# Designing a minibinder for an ArsC family transcriptional regulator

The target is an ArsC family transcriptional regulator from Methanomicrobiales.

Target sequence: MKKILFVCTHNAGRSQIAEGYMNARYGNRFQAFSAGSEPVESINPYAVYTMAEIGIDIRDQRPKLIDDFDGIEMDLLITLCDSGTCPLFPWAKETIHQTFPDPSKITGTEEEIQAGVREIRDAITTWIDESFGKA

Starting binder: MSEEYIEELAKIFERFVERGLPRLAYKLAKFLAKMYKKGSMSGEEVVRVARLSLAYKEKRLEKEEAKKAAQ

All structures and binding effects described here come from computer prediction, not from experiments.

## Helices 2 and 3

What does F31I+K63R do to the starting binder?

Prediction: It is strongly deleterious. In the parent sequence, F31 on helix 2 rests against target E73 and W91, while K63 on helix 3 forms a salt bridge with target E38. The variant cannot be placed reliably. Isoleucine gives up a flat ring and arginine keeps the charge, but their effects cannot be separated.

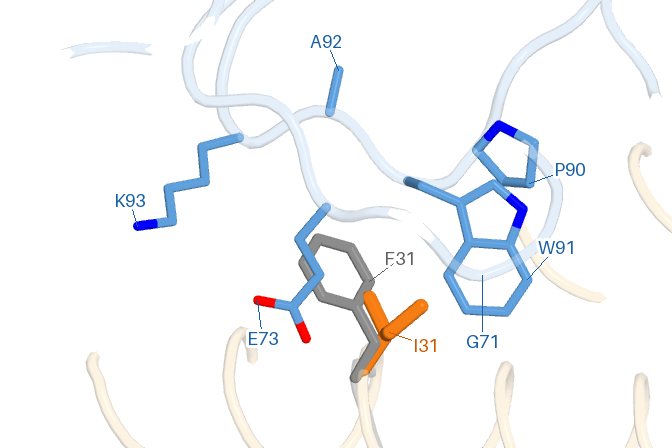
F31I overlaid on the parent pose near target E73 and W91, with the old side chain gray, the new one orange and target residues blue. Throughout, dashed lines are the polar contacts of just the one model drawn; the discussion ignores those that don't recur across predictions.

How does R60F fare on helix 3?

Prediction: This change is highly deleterious. R60 only grazes target S37, E38, L65 and D67, yet phenylalanine leaves the binding position uncertain. A nonpolar ring plausibly suits these acidic surroundings less well than a positive charge.

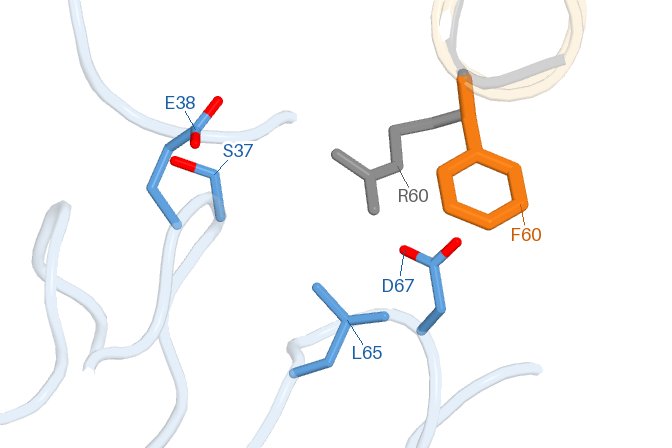
R60F overlaid on the parent pose near target S37, E38, L65 and D67.

What happens with L28A on helix 2?

Prediction: The change is deleterious. L28 lies against target P90 and W91, and alanine yields no dependable arrangement. A methyl group is probably too short to cover these rings.

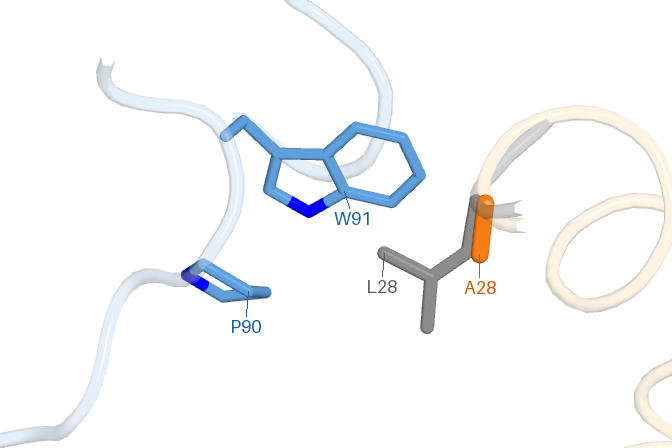
L28A overlaid on the parent pose beside target P90 and W91.

What about L28S?

Prediction: Serine is deleterious too. Leucine's packing against target P90 and W91 again gives way to an uncertain placement. Both replacements suggest a need for nonpolar bulk here.

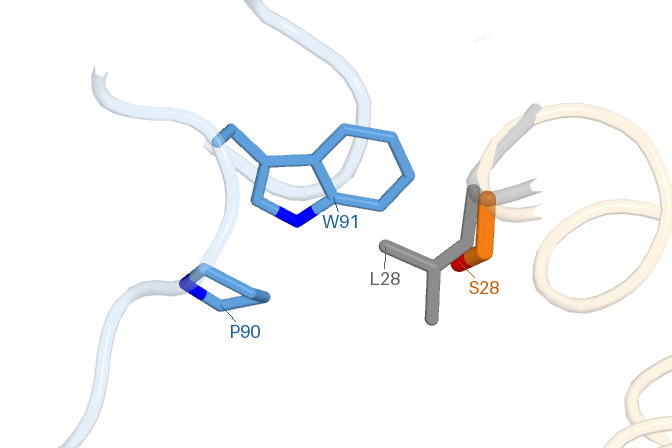
L28S overlaid on the parent pose beside target P90 and W91.

What is the effect of R60E?

Prediction: It is strongly deleterious, and the binder finds no convincing position. Where arginine brushed target E38 and D67, glutamate would bring a like charge, so repulsion may contribute. The parent sequence is still the starting binder.

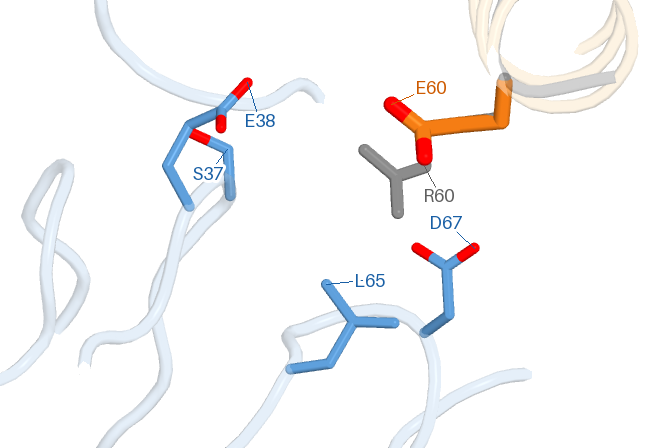
R60E overlaid on the parent pose near target E38 and D67.

## Around the target's L88–K93 loop

How does F31Y+S53F compare with the parent sequence?

Prediction: The pair is beneficial and is carried forward. Y31 keeps phenylalanine's contacts with target E73 and W91. On helix 3, S53 hardly reached target L88 and P90, whereas F53 packs against both and against W91. Binder Y56 trades its packing and hydrogen bond with target D67 for contact with P87 and L88, and binder M35 leaves target K93. The added nonpolar packing is a likely explanation, though neither change is tested alone.

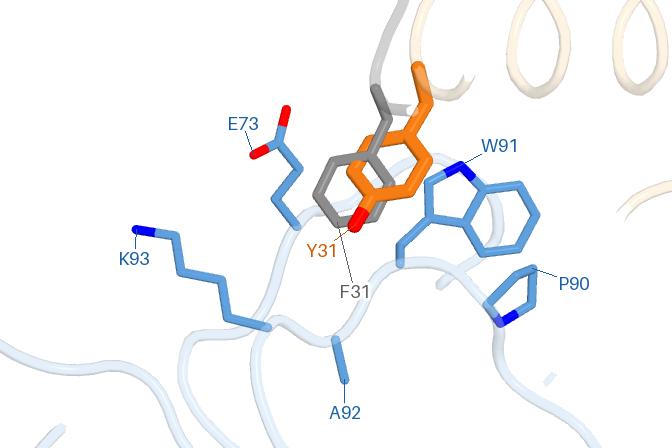
F31Y beside target E73, P90 and W91.

What does Y56I+R60K do on helix 3?

Prediction: Together they are deleterious. I56 still touches target L88 but loses tyrosine's contact with P87. K60 lies against target D67 and preserves the salt bridge that R60 makes in this parent, while binder K63 loses its bridge to target E38. Either loss might matter, and keeping the charge at 60 is not enough to maintain the predicted binding.

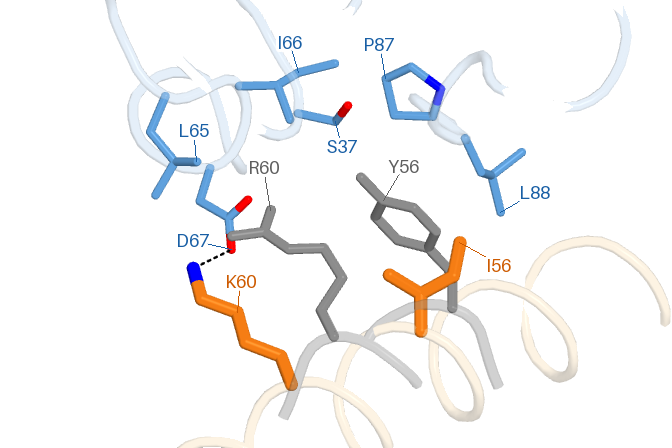
Y56I+R60K near target D67, P87 and L88.

What comes of M35R on helix 2?

Prediction: It is beneficial and joins the parent sequence. M35 had no lasting target contact, and R35 only skims target A92 and K93. Elsewhere, binder Y56 regains its hydrogen bond to target D67. The light contacts of arginine itself do not explain the gain.

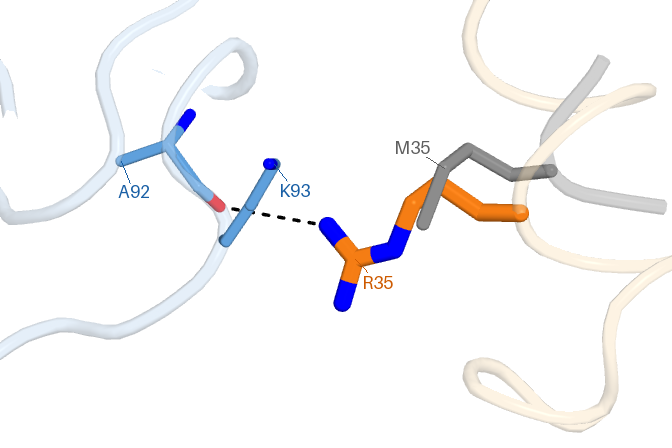
M35R near target A92 and K93.

How does the binder respond to L28M+F53N?

Prediction: The combination is strongly deleterious, and the binder shifts. L28 and F53 both covered target P90 and W91. Now M28 and N53 sit against target L88, with N53 hydrogen bonding to its backbone. Binder Y31 also moves to L88, leaving E73 and W91, while binder L24 leaves target D70 and joins binder K27 on target P90. The new hydrogen bond apparently cannot replace the original nonpolar fit.

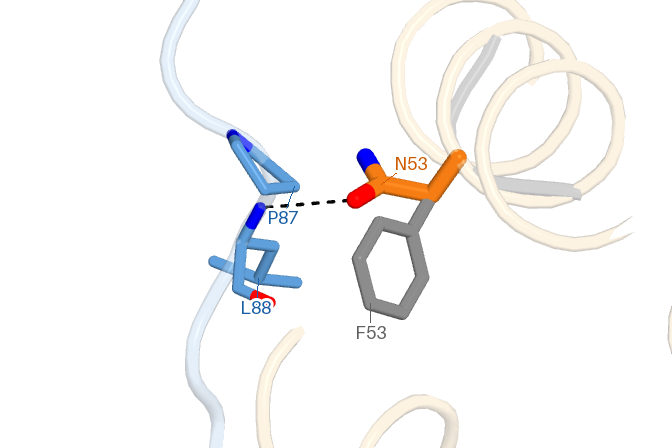
F53N near target P87 and L88, with the old binder overlaid on the new pose.

## Helix 1

Does E8Q make a difference?

Prediction: It is neutral and is not kept. Neither glutamate nor glutamine keeps contact with the target, so removing this charge seems to matter little.

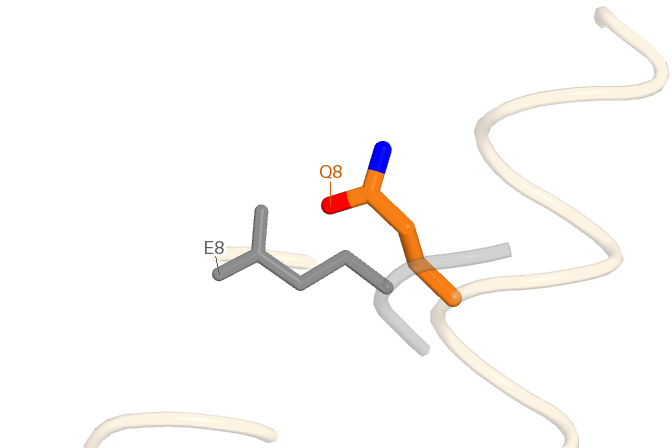
E8Q, with no target residue close enough to draw.

## Near the target's D67 and D70

What happens with L24K+R35L on helix 2?

Prediction: The pair is neutral, so the parent sequence stays. L24 rested on target D70 and W91. K24 gives up W91 but stays against D70, forming a salt bridge with it and a hydrogen bond to the target's D67 backbone. L35 loses arginine's faint contacts with target A92 and K93. Binder K27 gains contact with target G71, while binder Y56 loses its hydrogen bond to D67. Gains and losses may cancel.

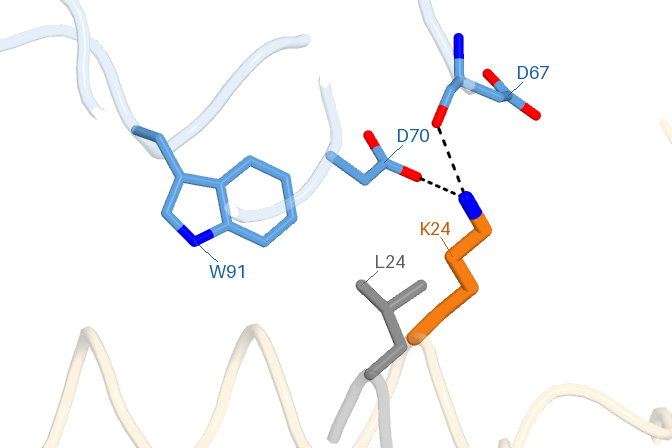
L24K beside target D67, D70 and W91.

How does L24Y fare?

Prediction: Tyrosine is highly deleterious. Leucine fitted against target D70 and W91, but this variant has no trustworthy placement. A broad, rigid ring may crowd a spot that accommodates flexible lysine.

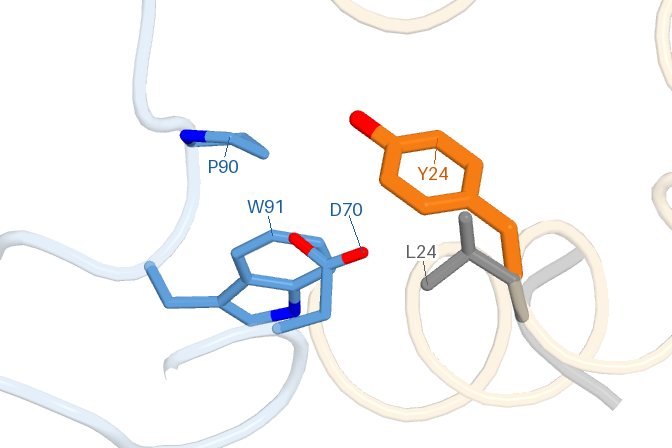
L24Y near target D70, P90 and W91.

What does R60S do?

Prediction: It is deleterious. In the current parent, R60 hydrogen bonds to the backbone of target S37. Serine makes no persistent contact, and binder Y56 loses its hydrogen bond to target D67. Arginine's reach appears to matter alongside its charge.

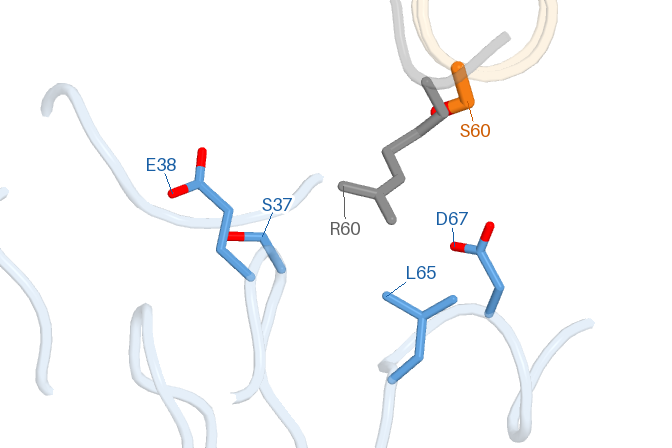
R60S near target S37, E38 and D67.

What about Y56L+R60H?

Prediction: This variant is strongly deleterious and cannot be positioned reliably. In the parent sequence, Y56 touches target L88 and hydrogen bonds to D67, while R60 reaches the target's S37 backbone. Leucine has no hydroxyl, and histidine is shorter than arginine and usually uncharged, so either could be responsible.

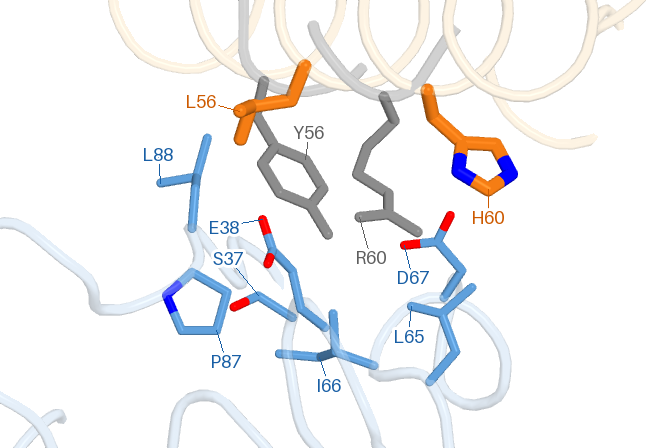
Y56L+R60H near target S37, D67, P87 and L88.

## The edges of the interface

What is the effect of L52E on helix 3?

Prediction: The change is neutral and is not adopted. Leucine and glutamate both just brush target L88, suggesting a peripheral position that tolerates charge. Binder Y56 loses its hydrogen bond to target D67 at no evident cost.

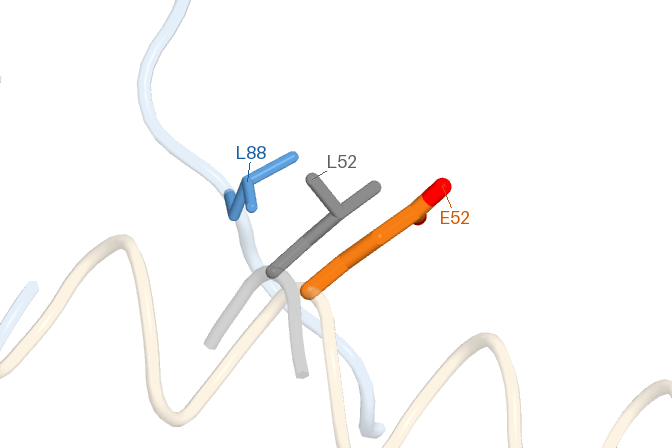
L52E beside target L88.

How does L24T+K59A compare with the parent sequence?

Prediction: The pair is beneficial and is kept. T24 touches target D70 and W91 more lightly than leucine did, and position 59 on helix 3 has no regular target contact before or after. Binder K27 now hydrogen bonds to the target's D70 backbone, rests against G71 and uses its own backbone to hydrogen bond with W91. Binder Y56 loses its bond to target D67. The smaller threonine may let helix 2 settle closer, although K59A could also contribute.

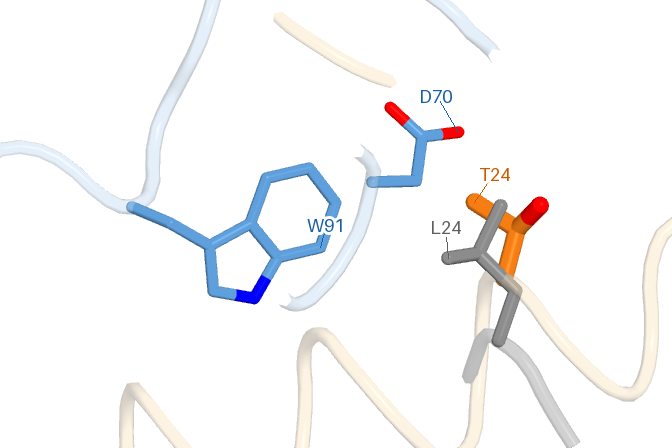
L24T beside target D70 and W91.

## The resulting design

The best design is the starting binder with L24T+F31Y+M35R+S53F+K59A. It is predicted to bind far better than the start, with a confidently modelled interface.

Final binder: MSEEYIEELAKIFERFVERGLPRTAYKLAKYLAKRYKKGSMSGEEVVRVARLFLAYKEARLEKEEAKKAAQ

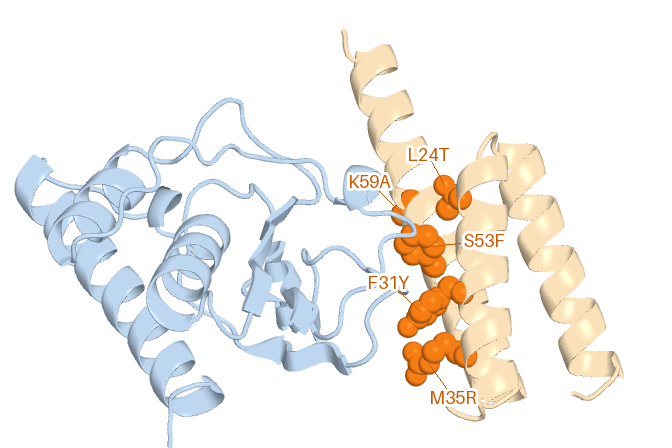
The final complex, with the target pale blue, the binder pale orange and side chains that differ from the start as orange spheres.

## What this target wants from a binder

The predictions favor substantial nonpolar side chains over the target's P87, L88, P90 and W91. Binder L28, Y31 and F53 cover P90 and W91, V49 adds to P90, F53 also reaches L88, and Y56 lies on P87 and L88. The aromatic rings at 31, 53 and 56 look worth keeping, though each was changed only alongside another position. The hydrogen bond from Y56 to target D67 appears dispensable.

Around this patch, the models favor long, positively charged side chains. Binder K34 pairs with target E73, K57 with D67 and D70, K63 with E38, and R60 with D67, though K34 and K57 were never varied. The target's backbone offers further hydrogen bonds: at D70 for K27, at A92 for Y31 and at S37 for R60.

The predictions argue against shrinking L28, putting tyrosine at 24 or replacing R60, even where its contacts look slight. Threonine at 24 and arginine at 35 are favored in this design despite little direct contact, the former only in company with A59. Positions 8 and 52 appear tolerant of the changes tried.